Side-chain choices in a nanobody against a bacterial DUF3846 protein

The target is a bacterial DUF3846 domain-containing protein: MNVLIVEPEKVPREAEIGSSLKDMQEIVDGYIEAVYPYDDPVALVCNEEGKLNGLPLNRKLEDYDIIAGTFFICGLKEDNFDSLPPDLMTKYKEKFAQPEQFVRLGRSIIAVPMEPENEPKQPRQKKEPGHDER

The starting binder is a nanobody: QLQLVETGGGLVKPGGSLRLSCVVSGFSVGLYRMAWVRQAPGKELEWVSDIWAIFDMIYYADSVKGRFTISTDNAKNTLYLQMSSLKPEDTAVYYCARVQNHYGERKVYWGQGTQVTVSS

A model of the two together, with the target as the first chain:
Amino acid sequence: MNVLIVEPEKVPREAEIGSSLKDMQEIVDGYIEAVYPYDDPVALVCNEEGKLNGLPLNRKLEDYDIIAGTFFICGLKEDNFDSLPPDLMTKYKEKFAQPEQFVRLGRSIIAVPMEPENEPKQPRQKKEPGHDER
Amino acid sequence: QLQLVETGGGLVKPGGSLRLSCVVSGFSVGLYRMAWVRQAPGKELEWVSDIWAIFDMIYYADSVKGRFTISTDNAKNTLYLQMSSLKPEDTAVYYCARVQNHYGERKVYWGQGTQVTVSS
């Protein structure tokens, strides 16, 4: 399926990925989480434990959250994941076009625009799926 | 408005079967992690099973593996728990729940619960 991948400190990129749970876990480097923050028929898929595992802060999610680590945006069709339609691909590419860095100010964290870096990758340790939550 | 409504509880003899249903509204049952959680009289909440249908993820507590089956019907927006080989220890109020774990923070939306009593 065609998705928009958003990595820390990089511009967003279109990619074709597999649709299995394992394929998605490899993109987000760990346990998976899906959120539906927009009115568009899309899912934002991220690492459930990204902040706990010390993944780099990536992008602000609206005014209420910060996503840590790599995430991707895909389409939704009939309660299933689907390719992101071309018009929505363009929309979310523009939305996340500006990489951000994050600065701690007291108890608050503030997003600050930054220039993209040349694509260095940080290896992350894989985790088991999160089935033993209480 | 977000709503979860459990049905299907009742009195059953040991070794019997029940099917619990949870009809949800305000969201699609297949898009979120859904759980059955139970509380026996005077005891703490116990996680029984969960399903995240869009990811094909299913979990069972050891105490119910092989006896209980969790499933969803997305067309009816309904979560199920098929219980078989019931034991007196399964006596509890069973809650349907929508669960979201985001960076270690758990948010749970509860139904009202349905009573299951296993007694001879």
């Amino acid at each position: 399926m065609n998705v928009l991948i958003v990595e820390p400190e990089k511009v967003p990129r279109e990619a074709e990925i597999g649709s299995s749970l394992k394929d998605m876990q490899e993109i987000v480097d760990g346990y998976i989480e899906a959120v539906y923050p927009y009115d568009d028929p899309v899912a934002l898929v991220c690492n459930e434990e990204g902040k706990l595992n010390g993944l780099p802060l990536n992008r602000k999610l609206e005014d209420y959250d910060i996503i840590a680590g790599t995430f991707f945006i895909c389409g939704l069709k009939e309660d299933n994941f689907d390719s992101l339609p071309p018009d929505l691909m363009t929309k979310y590419k523009e939305k996340f076009a500006q990489p951000e860095q994050f600065v701690r100010l007291g108890r608050s964290i503030i997003a600050v625009p930054m220039e993209p870096e040349n694509e260095p990758k940080q290896p992350r340790q894989k985790k088991e799926p999160g089935h033993d939550e209480r | 408005q977000l709503q979860l409504v459990e049905t299907g509880g009742g009195l059953v003899k040991p070794g019997g079967s029940l099917r619990l249903s949870c009809v949800v509204s305000g969201f699609s049952v297949g898009l979120y992690r859904m759980a059955w959680v139970r509380q026996a009289p005077g005891k703490e909440l116990e996680w029984v099973s969960d399903i995240w249908a869009i990811f094909d993820m299913i979990y069972y507590a050891d105490s119910v593996k092989g006896r209980f089956t969790i499933s969803t019907d997305n067309a009816k927006n309904t979560l199920y728990l098929q219980m078989s080989s019931l034991k007196p220890e399964d006596t509890a109020v069973y809650y349907c729940a929508r669960v979201q774990n985001h960076y270690g923070e758990r948010k749970v939306y509860w139904g009202q619960g349905t009573q299951v009593t296993v007694s001879s």

The site includes the target's I32 to V35 strand and adjoining Y36, helix residues L21 and M24, and a patch formed by L76, D79, N80 and F81. It also takes in D65 and the E48 and E49 loop, which leads into a helical turn at G50, K51 and L52. Numbering is sequential along each chain and follows no antibody scheme.

Every structure here is computed, and every effect reflects how a prediction model rates the interface, with nothing measured. Each mutant is compared with the parent sequence, meaning the best design up to that point.

1. Problem: In CDR3, binder Y103 lies against target E48 through K51 and hydrogen-bonds to the backbones of E48 and A68. What does Y103E do? Solution: The predicted effect is positive, and this mutant becomes the parent sequence. E103 keeps the backbone bond to target E48 and adds hydrogen bonds to the backbone of G50, K51 and L52, while binder Q100 and H102 gain bonds to target E33. The carboxylate probably caps the helical turn, whose exposed amide groups suit a negative charge.

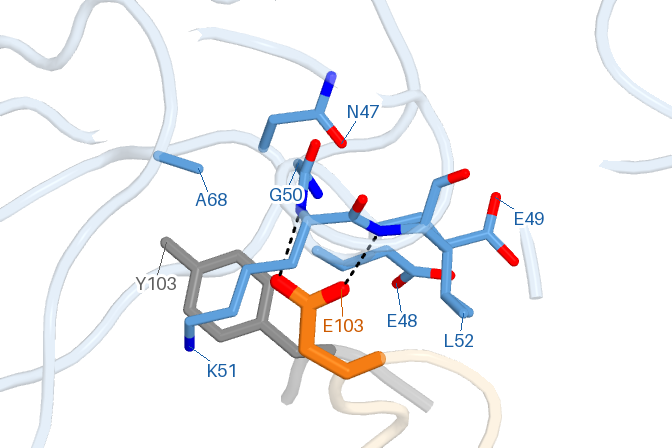
Y103E beside target E48 to L52 and A68, with the old side chain gray, the new one orange and target residues blue. Here and below, any dashes link polar atoms that lie close in one sampled model; the discussion ignores those that don't recur across predictions.

2. Problem: In CDR2, binder I54 touches target D79, N80 and F81, while binder E103 holds the helical turn. How do I54F and E103H fare together? Solution: The mutant ranks far lower. It cannot be placed reliably on the target, so no contacts explain the drop, and neither mutation can be blamed alone.

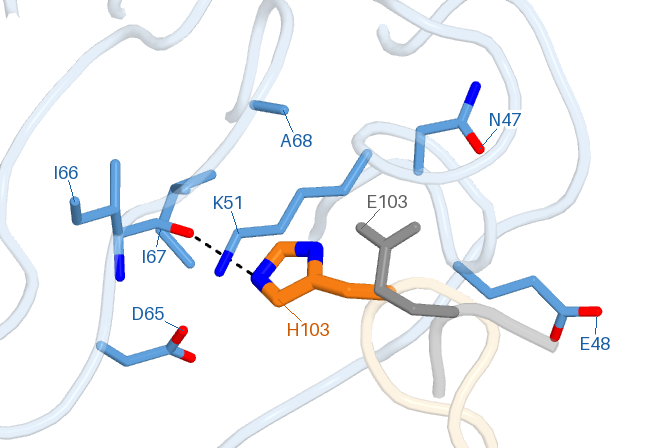
E103H with target E48, K51, D65 and A68.

3. Problem: The side chain of binder E103 bonds to the target backbone from G50 to L52. What follows from E103G? Solution: The predicted effect is strongly negative. Glycine only grazes target E33, K51 and D65, and the bonds to the turn disappear. A new bond from binder N101 to target E48 apparently cannot replace the cap.

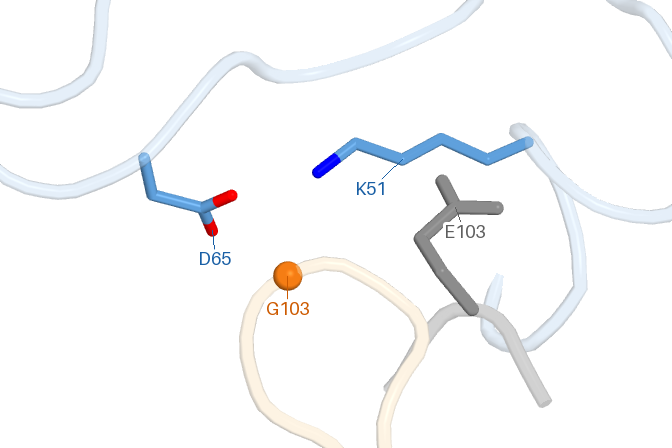
E103G near target K51 and D65, with the old binder laid onto the new pose.

4. Problem: Next door, binder G104 just brushes target L52. Where does G104E rank? Solution: It ranks far lower, with no dependable model of the complex. The loop may need glycine's small size or flexibility here, though there are no contacts to confirm this.

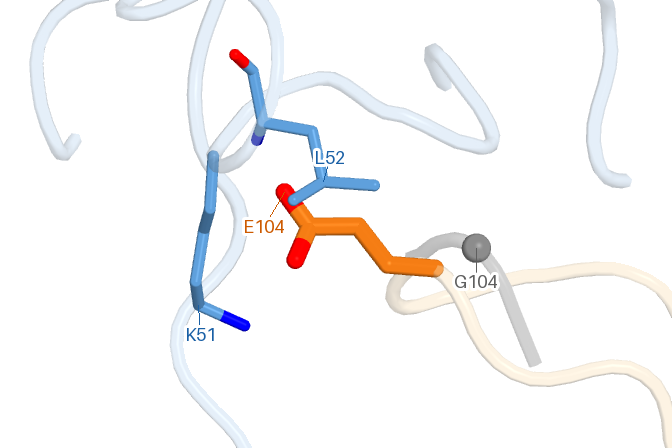
G104E near target K51 and L52, with the mutant laid onto the earlier design's pose.

5. Problem: In CDR1, binder L31 rests against target Y36, L76 and D79 and makes a backbone hydrogen bond to Y36, while binder E103 bonds to the turn. What is the effect of L31F with E103D? Solution: The predicted effect is negative. F31 adds contact with target N80, and D103 keeps the bonds to the turn and gains a salt bridge to target K51. Binder I54 and H102, however, lose packing against target D79 and E33, respectively. These mixed changes do not clearly explain the result or single out either mutation.

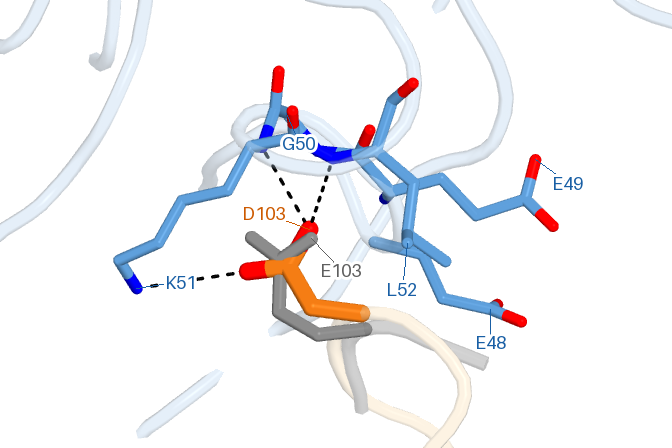
E103D with target E48 through L52.

6. Problem: Binder I54 sits against target D79, N80 and F81. What happens with its isomer, in I54L? Solution: The mutant ranks higher and is carried forward as the parent sequence. L54 keeps N80 and F81 but leaves D79, which now accepts a hydrogen bond from binder S28. Binder R33 also forms a salt bridge with target E48. Moving the side-chain branch away from the backbone may let the neighboring loops settle more comfortably.

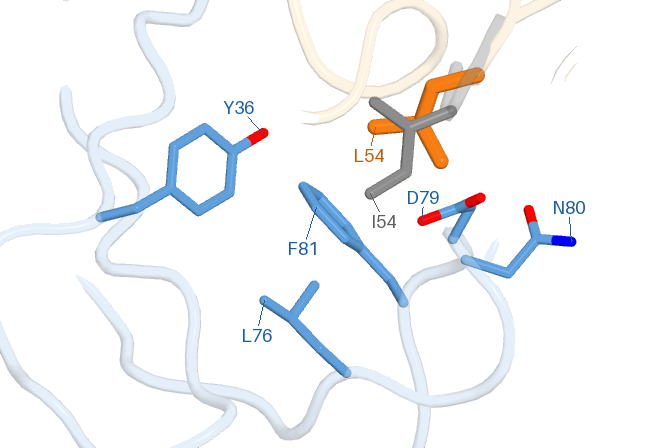
I54L among target Y36, L76, D79, N80 and F81.

7. Problem: Binder L31 still touches target Y36, L76 and D79. What does L31F do on its own? Solution: It has a large negative predicted effect. F31 reaches the same residues, but binder S28 loses its bond to target D79, and binder R33 its salt bridge to target E48. The larger ring probably nudges the binder out of position.

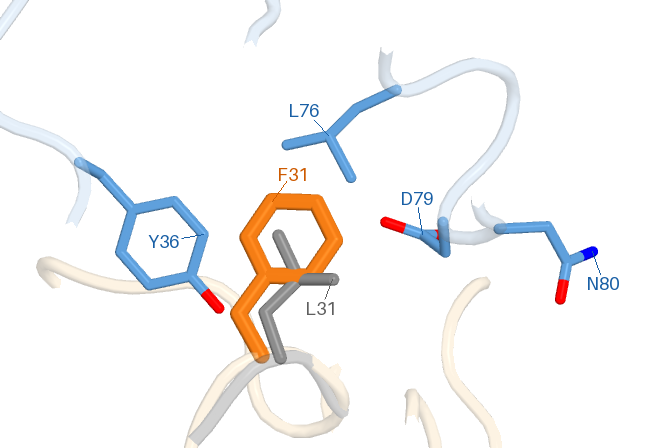
L31F with target Y36, L76, D79 and N80.

8. Problem: Binder E103 contacts target E49 and K51 as it bonds to the turn. What if E103R reverses its charge? Solution: This mutant ranks far lower, and its placement is uncertain. Arginine's side chain donates hydrogen bonds, so it presumably cannot satisfy backbone amides that need an acceptor.

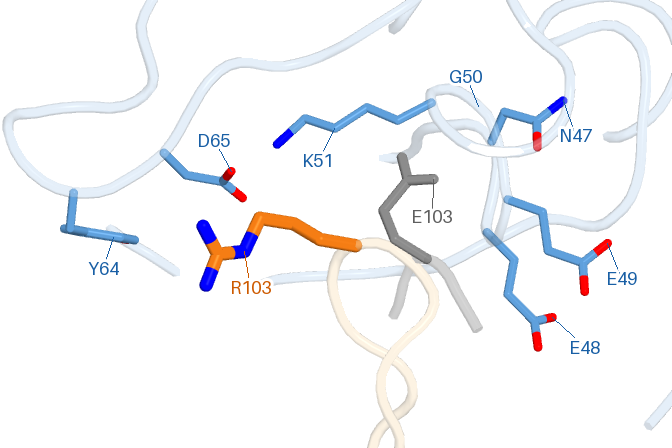
E103R near target N47 to K51, Y64 and D65.

9. Problem: Binder L54 leans on target N80 and F81. How does L54G compare? Solution: It ranks lower. Glycine scarcely reaches either residue, and although binder L31 picks up both, binder F55 loses target L21 and binder R33 loses its salt bridge. A nonpolar side chain likely helps fill the space beside F81.

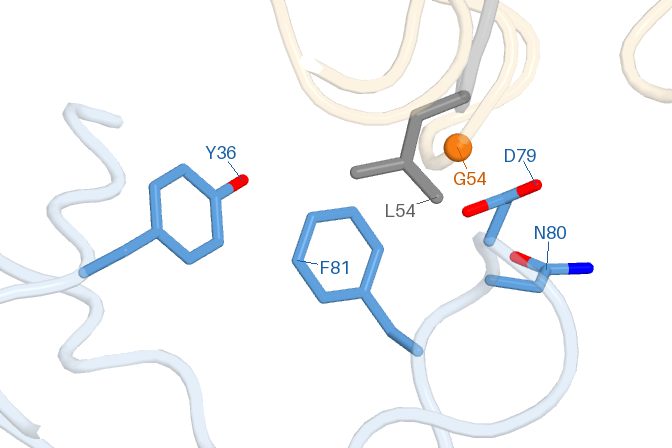
L54G with target Y36, D79, N80 and F81.

10. Problem: Binder L31 lies between target Y36, L76 and the acidic D79. What does L31K bring? Solution: The predicted effect is strongly negative, and no trustworthy arrangement emerges. Burying a charge against Y36 and L76 plausibly costs more than any attraction to D79 returns.

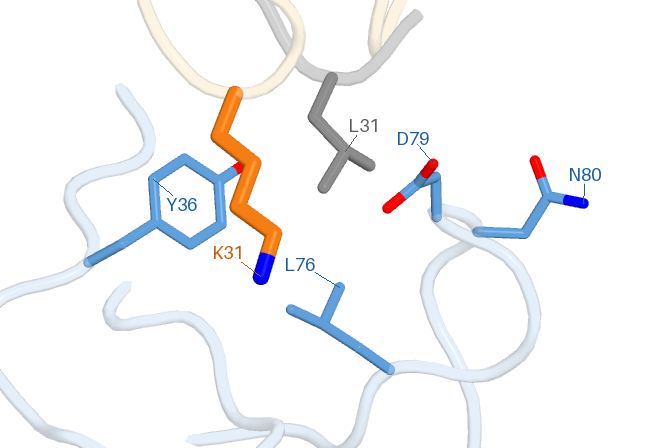
L31K beside target Y36, L76, D79 and N80.

11. Problem: Binder E103 accepts hydrogen bonds from the target's turn. How does a neutral amide fare, in E103N? Solution: The mutant ranks far lower. N103 retains the backbone bond to target E48 and contact with K51, but loses the bonds to the turn. Being shorter and uncharged, it seems a poor cap.

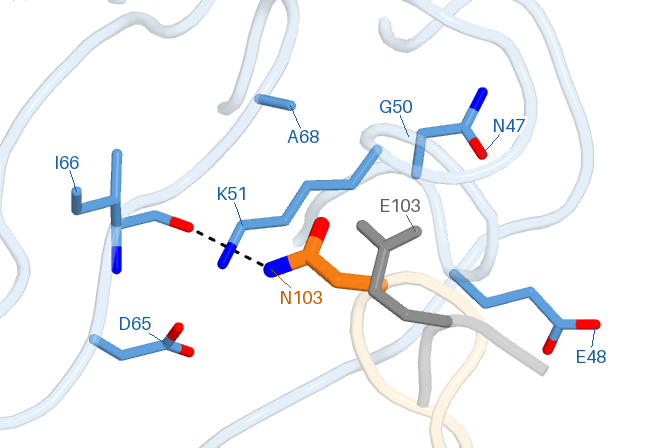
E103N with target E48, G50, K51 and A68.

12. Problem: Binder G30 has no consistent target contact, and binder M57 touches target L21. What comes of G30R with M57L? Solution: The predicted effect is positive, and both mutations enter the parent sequence. R30 lies along target D79 and hydrogen-bonds to its backbone and to N80, while L57 keeps the L21 contact. Arginine's new bonds are a plausible cause, but neither mutation is tested alone.

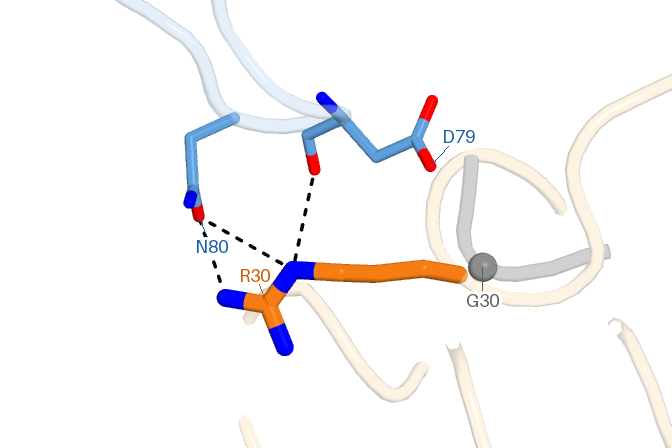
G30R with target D79 and N80.

13. Problem: Binder H102 hydrogen-bonds to target E33 and D65. Where does H102F rank? Solution: It ranks lower than the parent sequence. F102 nestles among target V35, C46, Y64, D65 and I67, but histidine's bonds are gone. Binder Q100 also loses its bond to target E33, and binder E103 trades its bond to target L52 for one to A68. The added packing apparently fails to repay the disturbed polar network.

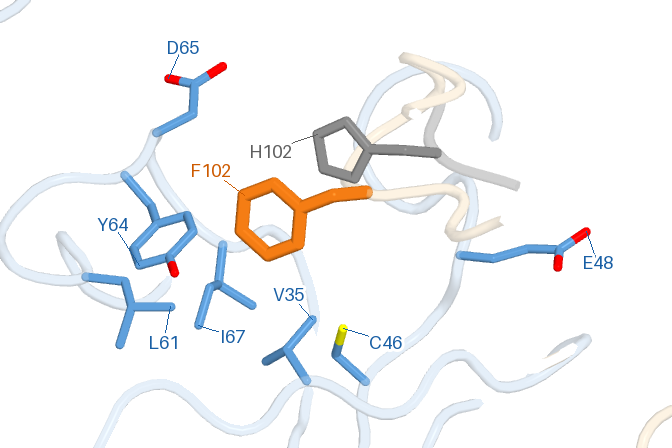
H102F among target V35, C46, Y64, D65 and I67.

14. Problem: Binder N101 makes only glancing contact with target E33 and E48. What does N101R do? Solution: The predicted effect is about neutral, and the parent sequence stays. R101 rests against E48 without forming a salt bridge, which may be why the opposite charge brings no clear gain.

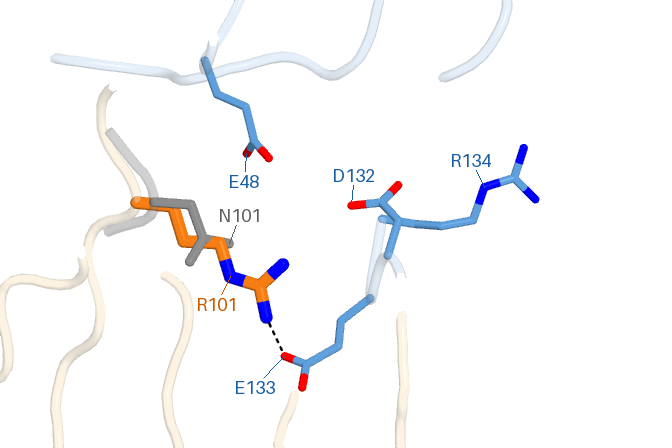
N101R near target E48, D132, E133 and R134.

15. Problem: With binder N101 still at the fringe of target E33 and E48, what about N101Y? Solution: The ranking is essentially unchanged, so N101 is retained. Tyrosine also lies against E48, suggesting that this position accommodates different side chains while contributing little.

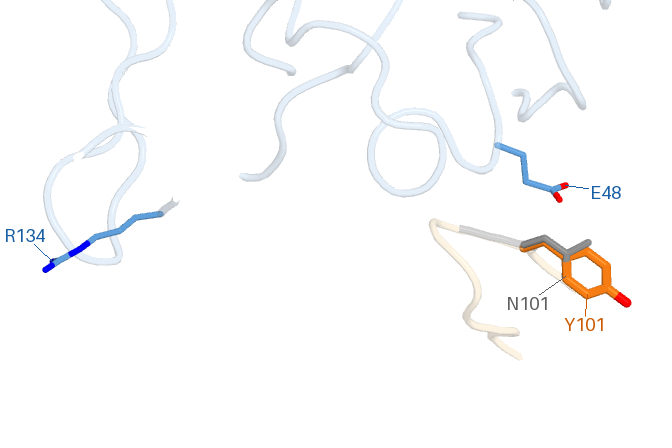
N101Y near target E48 and R134.

The best design carries G30R, I54L, M57L and Y103E, has a confidently predicted interface, and ranks far higher than the start: QLQLVETGGGLVKPGGSLRLSCVVSGFSVRLYRMAWVRQAPGKELEWVSDIWALFDLIYYADSVKGRFTISTDNAKNTLYLQMSSLKPEDTAVYYCARVQNHEGERKVYWGQGTQVTVSS

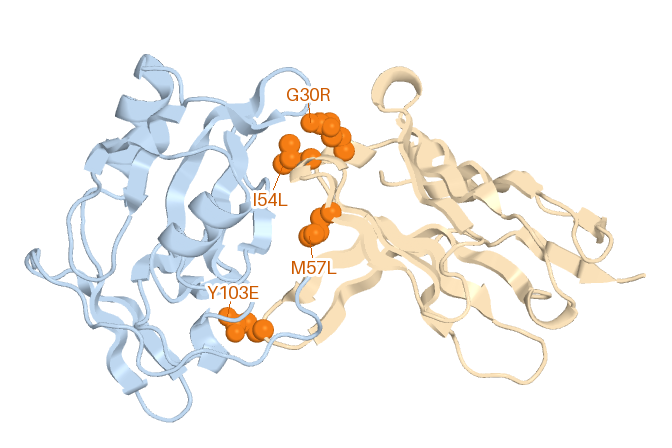
The whole final complex, with the target pale blue, the binder pale orange and side chains that differ from the start as orange spheres.

Against this target, the predictions favor a polar CDR3. Glutamate at binder position 103 meets the backbone of the target's G50 to L52 turn, glycine follows at 104, and H102 bonds to target E33 and D65, with Q100 also engaging E33. Binder R33 pairs with target E48, while position 101 tolerates both replacements tried.

In CDR1 and CDR2, they favor leucine at binder position 31 against target Y36 and L76, and at 54 against target N80 and F81. Binder W52 and F55, never varied, cover the nonpolar surface around target I32, and R30 and L57 are favored as a pair. The predictions argue against glycine, asparagine or arginine at 103, glutamate at 104, phenylalanine or lysine at 31, removing the side chain at 54, and trading the hydrogen bonds at 102 for nonpolar packing.